# Designing a minibinder against the PpiC domain of SurA

The site on the PpiC domain of the chaperone SurA from Pectobacterium atrosepticum posed a mixed chemical problem. An isoleucine and a leucine lay among lysines, aspartates and serines, along a helix and the adjoining loops. A binder had to cover these nonpolar side chains while accommodating the charged and polar groups beside them.

Target sequence: NDELNLSHILLPLPENPTQQQVDEAENLATSLVKQISEGADFGKLAITYSSDSQALKGGQMGWGKLQEIPTLFAERLTQVQKGQVVGPIRSGVGFHILKVND

Starting minibinder, 63 residues: MIEKIKAVFERLKKKYPESKVRKLLEQLKDIIESGEAEIAEEVFAEATEEEIEKILERVIKQL

Structure prediction before any mutation:
């Protein structure tokens, strides 16, 4: 119930970003979501763009990593089906894109 | 591909603390040994040294 097999992309923002920095990160995030929904490989995009610690594994967080993700994401993740992408989601560290793998 | 990665690591050693470069190398070794490197290998095979350096710099900054 509270375990999902997830993949994750973080597009970082500095603390106190300018509006231009926010807009550019959001545009990239939206483009990546569109590319993924059109069949692009999430893992390759994670390697290419993500600043998350799992980037080199294609953003794979594995099972049990849900508890490390803020409640900001959890409700949206329970409302999507396997294979669906979620995002972009803004947090204090940037924009997040998530995919439920199983 | 290996020669590109070696060249990038030599440049990273000049830019970042040795401890962080070592952690990055350990992370890559772990991924290779666990069999989880296939996607990264595909990306790096198609990438230039400059692109690989940008990718690895994003990771090293989180270490």
């Amino acid at each position: 119930n509270d375990e999902l097999n997830l993949s994750h992309i973080l597009l970082p923002l500095p603390e106190n970003p300018t509006q231009q920095q926010v807009d550019e990160a959001e545009n990239l995030a939206t483009s990546l979501v569109k590319q993924i929904s059109e069949g692009a490989d999430f893992g390759k995009l994670a390697i290419t763009y993500s600043s998350d610690s799992q980037a080199l594994k294609g953003g794979q967080m594995g099972w049990g990593k849900l508890q490390e993700i803020p409640t900001l994401f959890a409700e949206r993740l329970t409302q999507v089906q396997k294979g669906q992408v979620v995002g972009p989601i803004r947090s204090g560290v940037g924009f997040h894109i998530l995919k439920v793998n199983d | 591909m290996i020669e590109k990665i070696k060249a990038v690591f030599e440049r990273l050693k000049k830019k970042y603390p040795e401890s962080k470069v070592r952690k990055l190398l350990e992370q890559l070794k772990d991924i290779i040994e666990s069999g989880e490197a296939e996607i990264a290998e595909e990306v790096f095979a198609e990438a230039t040294e400059e692109e690989i350096e940008k990718i690895l710099e994003r990771v090293i900054k989180q270490l």

All structures and outcomes here were in silico predictions, based on a model's assessment of the interface rather than on measurement. Each trial made substitutions in the current lead, which at first was the starting design.

## Trial 1: I31E+R58V+Q62T

Binder I31, on helix 2, rested against target L56 and K57. On helix 4, binder R58 hydrogen-bonded to the backbone of target T48 and leaned on target Y49, while binder Q62 grazed target S51.

The variant scored far below the current lead and was dropped. It could not be placed reliably on the target. A charge beside a leucine and the loss of arginine's hydrogen bond were both plausible costs.

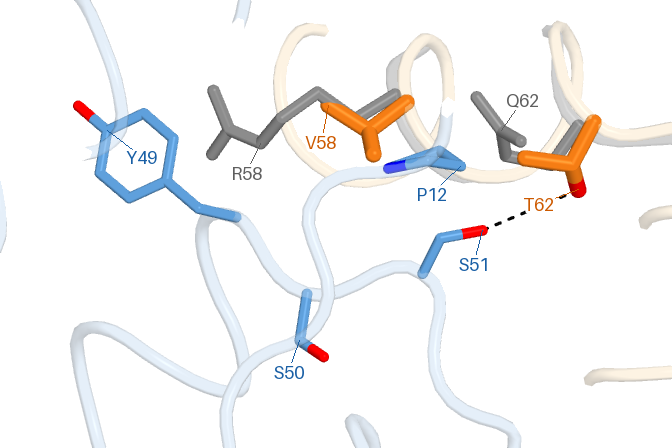
R58V and Q62T near target P12, Y49, S50 and S51, with the old binder laid onto the new pose, old side chains in gray, new ones in orange and target residues in blue. Here and below, any dashes link polar atoms that lie close in one sampled model; the text goes by what most predictions agree on, which may be fewer bonds.

## Trial 2: L28H+V59Y+Q62T

Binder L28 on helix 2 and V59 on helix 4 both contacted target L56, and binder Q62 lay just within reach of target S51.

This combination underperformed in silico and was set aside. Its binding geometry was uncertain, but bulkier, more polar rings may have fitted around the target leucine less well than the aliphatic side chains had.

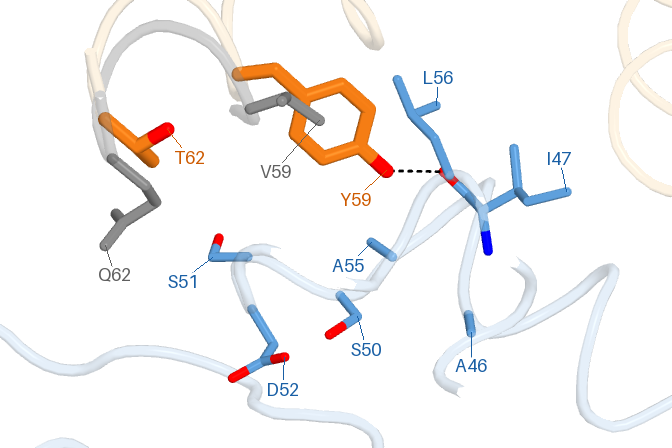
V59Y and Q62T, with target residues including I47, S51 and L56.

## Trial 3: E42Y+V43F+I55R

On helix 3, binder E42 formed a salt bridge with target K44, and binder V43 sat against target K44 and I47. Binder I55, on helix 4, covered target I47 and T48.

The substitutions were predicted to weaken binding greatly, and the current lead stayed. No dependable arrangement emerged. Removing the charge pair, crowding target I47 and bringing an arginine toward a lysine-bearing helix could each have contributed.

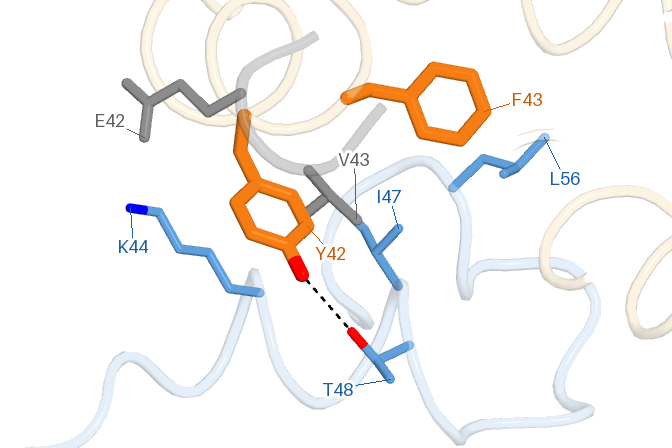
E42Y and V43F beside target K44, I47, T48 and L56.

## Trial 4: V43W+I55W+L56N

Binder V43 and I55 shared target I47, also touching target K44 and T48 respectively. The binder's own L56, on helix 4, met the target's L56.

The design was expected to be a much weaker binder and was not kept. Its contacts could not be assigned with confidence. The tryptophans were perhaps too large for the space, and asparagine offered less nonpolar surface than leucine.

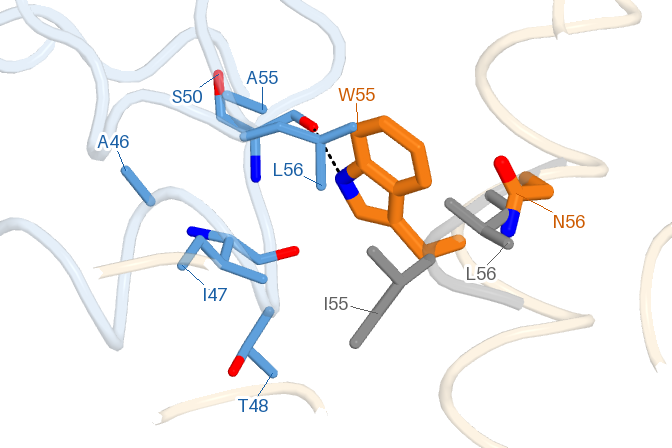
Binder I55W and L56N, with target residues including I47, T48 and L56.

## Trial 5: I39L+R58N+V59M

Binder I39, on helix 3, lay across target G43, K44 and I47. Binder R58 engaged target T48 and Y49, and binder V59 touched target L56.

The variant scored below the current lead, which was retained. Binder L39 and M59 kept their predecessors' partners, whereas N58 contacted target S51 instead. Elsewhere, binder Q27 lost its hydrogen bond to the backbone of target S53, and binder I55 and L56 parted from target I47 and L56 respectively. Asparagine was probably too short to replace the arginine, although its effect was not isolated.

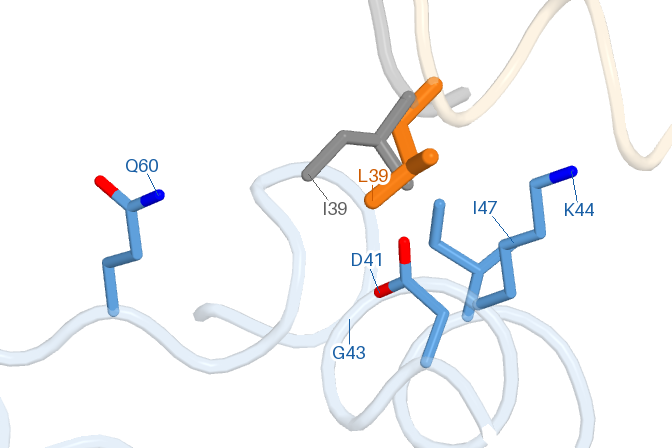
I39L among target D41, G43, K44, I47 and Q60.

## Trial 6: I39Y+F44Y+I55M

Binder I39 covered target G43, K44 and I47, binder F44 on helix 3 only brushed target I47 and L56, and binder I55 met target I47 and T48.

Predicted binding was essentially unchanged, so the substitutions were not adopted. Binder Y39 extended its reach to target D41 and G58, Y44 settled against target I47, and M55 kept only target T48. Binder R58 gained contact with target S51, including a backbone hydrogen bond. However, the binder's Q27 hydrogen bond disappeared, as did the packing of its L28 and E36 against target L56 and K57 respectively. Gains and losses may have cancelled.

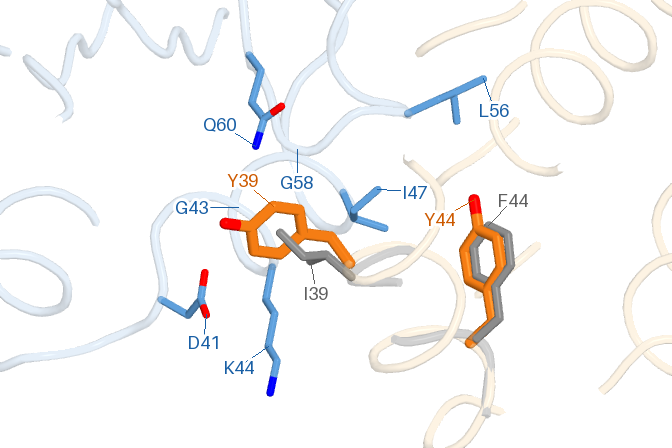
I39Y and F44Y, with target residues including D41, K44, I47 and G58.

## Trial 7: E36D+A40V+E42D

These positions all lay on helix 3. Binder E36 and E42 formed salt bridges with target K57 and K44 respectively, while binder A40 scarcely reached target I47 and L56.

The variant scored about level with the current lead and was not carried forward. Binder D42 preserved its salt bridge, but D36 made no lasting contact. Binder V40 met target I47, R58 added target S50 and S51, and L28 left target L56. The added packing possibly offset the shorter reach of binder D36.

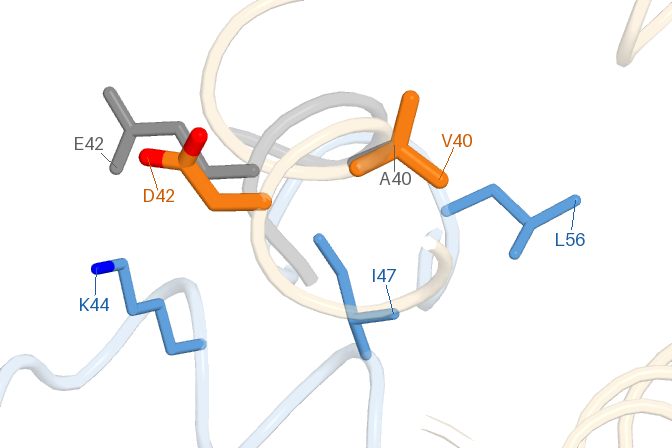
E42D and A40V beside target K44, I47 and L56.

## Trial 8: Q27T+I39N+V43F

Binder Q27, on helix 2, hydrogen-bonded to the backbone of target S53. Binder I39 and V43 both lay against target K44 and I47, with I39 also reaching target G43.

The design underperformed by a wide margin in silico and was discarded. Its position on the target was unresolved. As in trials 3 and 4, a large drop accompanied an aromatic residue at binder position 43, which suggested limited room there, although other substitutions were always present.

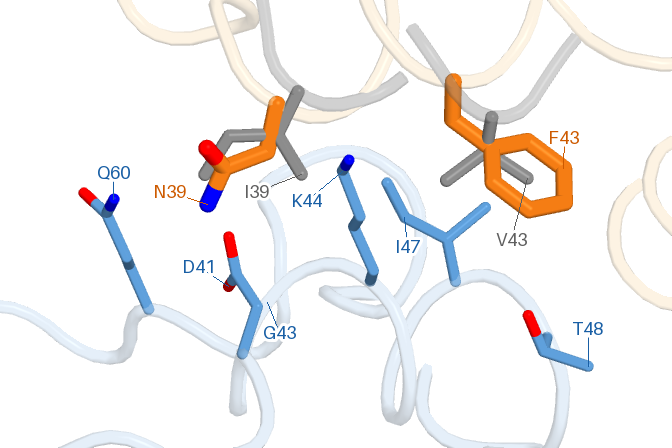
I39N and V43F, with target residues including G43, K44, I47 and T48.

## Trial 9: I5V+A40L

Binder I5, on helix 1, had no persistent target contact. Binder A40 made only glancing contact with target I47 and L56.

The pair was predicted to strengthen binding slightly, and the variant became the current lead. Binder L40 now rested on target I47, while V5 stayed unengaged. Binder E36 and I39 lost their packing against target K57 and G43 respectively. Leucine probably filled space that alanine had left open, though a contribution from I5V could not be excluded.

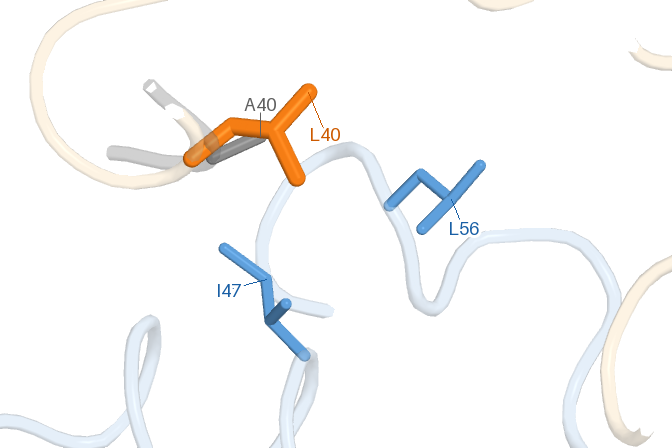
A40L beside target I47 and L56.

## Trial 10: V8A+I39L+A47L

Neither binder V8 on helix 1 nor binder A47 in a loop touched the target consistently. Binder I39 now contacted target K44 and I47.

The variant scored slightly above the current lead and replaced it. Binder L39 kept both partners and recovered target G43, while binder I55 lost target I47. The other new residues remained out of contact. Leucine's different branching may have suited this spot, but I39L had also been part of the lower-scoring trial 5, so its own contribution was unclear.

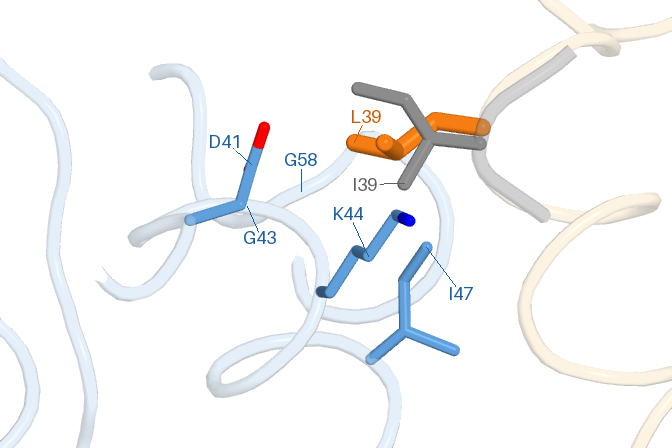
I39L among target D41, G43, K44, I47 and G58.

## Trial 11: L39W+R58S

Binder L39 spanned target G43, K44 and I47. Binder R58 hydrogen-bonded to the backbone of target T48 and touched target Y49 and S51.

A much weaker binder was expected from this pair, and the current lead stood. The modelled placement was unreliable. Serine probably could not reach arginine's partners, and tryptophan may have been too bulky, although tyrosine had been accommodated there in trial 6.

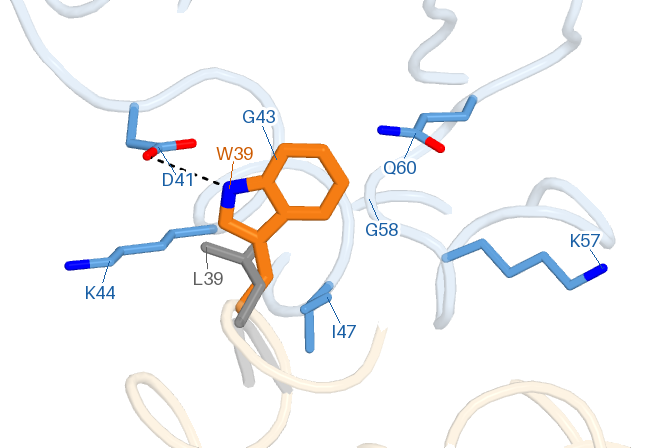
L39W, with target residues including D41, G43, K44 and I47.

## Trial 12: I31M+L39E+V59Q

Binder I31 contacted target L56 and K57, binder L39 covered target G43, K44 and I47, and binder V59 touched target L56.

This design outperformed the current lead in silico and took its place. Each new side chain kept the old partners. In addition, binder E39 hydrogen-bonded to the backbone of target K44, and binder Q59 to that of target D52. Binder E36 regained its salt bridge with target K57, and binder Q62 bonded to the backbone of target S51, while binder L56 lost target L56.

Glutamate and glutamine can pack through their methylene groups while their tips form hydrogen bonds. That combination likely outweighed the repulsion between binder E39 and nearby target D41, although no single substitution could be credited.

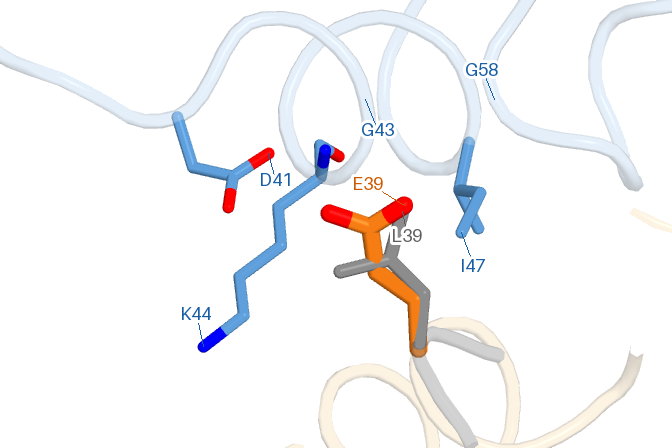
L39E among target D41, G43, K44, I47 and G58.

## Trial 13: K6R+K15R+I52V

Binder K6 and K15 on helix 1 and I52 on helix 4 had no stable contact with the target.

The variant performed about the same in silico and was not adopted. The new residues also stayed off the interface. Binder R58 gained a hydrogen bond to the backbone of target Y49, while the binder lost its E36 salt bridge, its E39 hydrogen bond and the contact of its I55 with target T48. These shifts did not readily explain the level outcome.

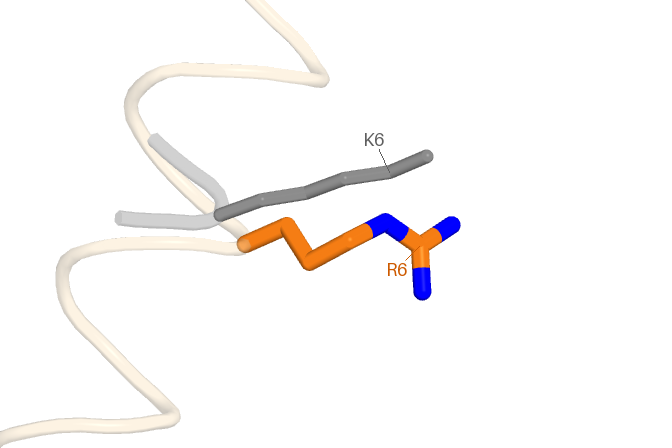
Binder K6R, with no target residue close enough to be drawn.

## Trial 14: M1F+Q27E+E38G

In the current lead, binder M1 at the chain's start, Q27 on helix 2 and E38 on helix 3 all lacked a regular target partner.

The substitutions were predicted to weaken binding and were rejected. Binder E27 touched target K57, and binder R58 bonded to the backbone of target Y49. However, binder E36 lost its salt bridge with target K57, and binder E39 lost both its packing and its hydrogen bond with target K44. E27 may have competed for the target's K57, or glycine may have loosened binder helix 3.

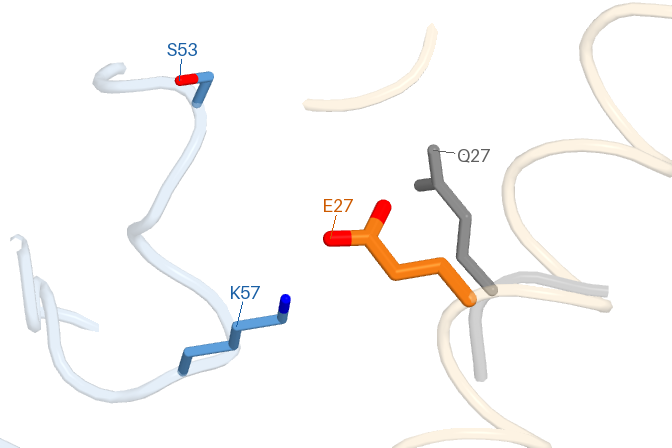
Q27E near target S53 and K57.

## The resulting design: I5V+V8A+I31M+I39E+A40L+A47L+V59Q

The best design came from trial 12, built on trials 9 and 10. It scored far above the starting design, and its predicted interface was moderately confident.

Final sequence: MIEKVKAAFERLKKKYPESKVRKLLEQLKDMIESGEAEELEEVFAELTEEEIEKILERQIKQL

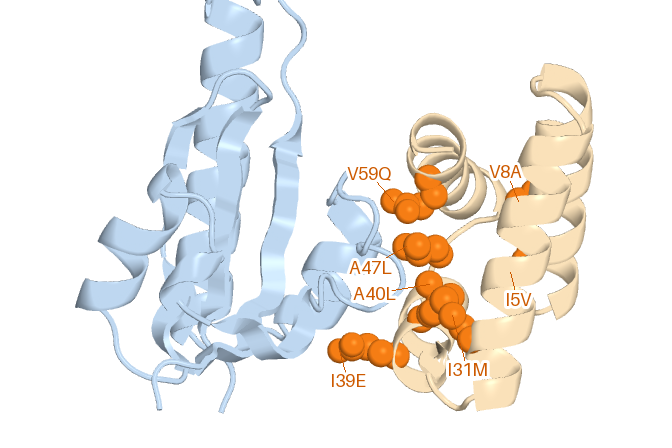
The whole final complex, with the target in pale blue, the binder in pale orange and side chains that differ from the start as orange spheres.

## What the target wanted from a binder

The predictions favored aliphatic cover for target I47 and L56, supplied by binder M31, L40 and a compact V43, with binder I55 against target T48. They also favored acidic residues at binder positions 36 and 42, facing target K57 and K44. Aspartate kept the salt bridge at position 42 but not at 36.

Around this patch, the preferred design used long polar side chains to reach the target backbone. Binder E39, R58, Q59 and Q62 bonded to target K44, T48, D52 and S51 respectively.

The predictions disfavored every combination that put an aromatic ring at binder position 43 or shortened binder R58. Charges at binder positions 31 or 55 and glycine within helix 3 also appeared in lower-scoring designs, on thinner evidence. Because substitutions were always made together, these cautions remained inferences from the combinations tried.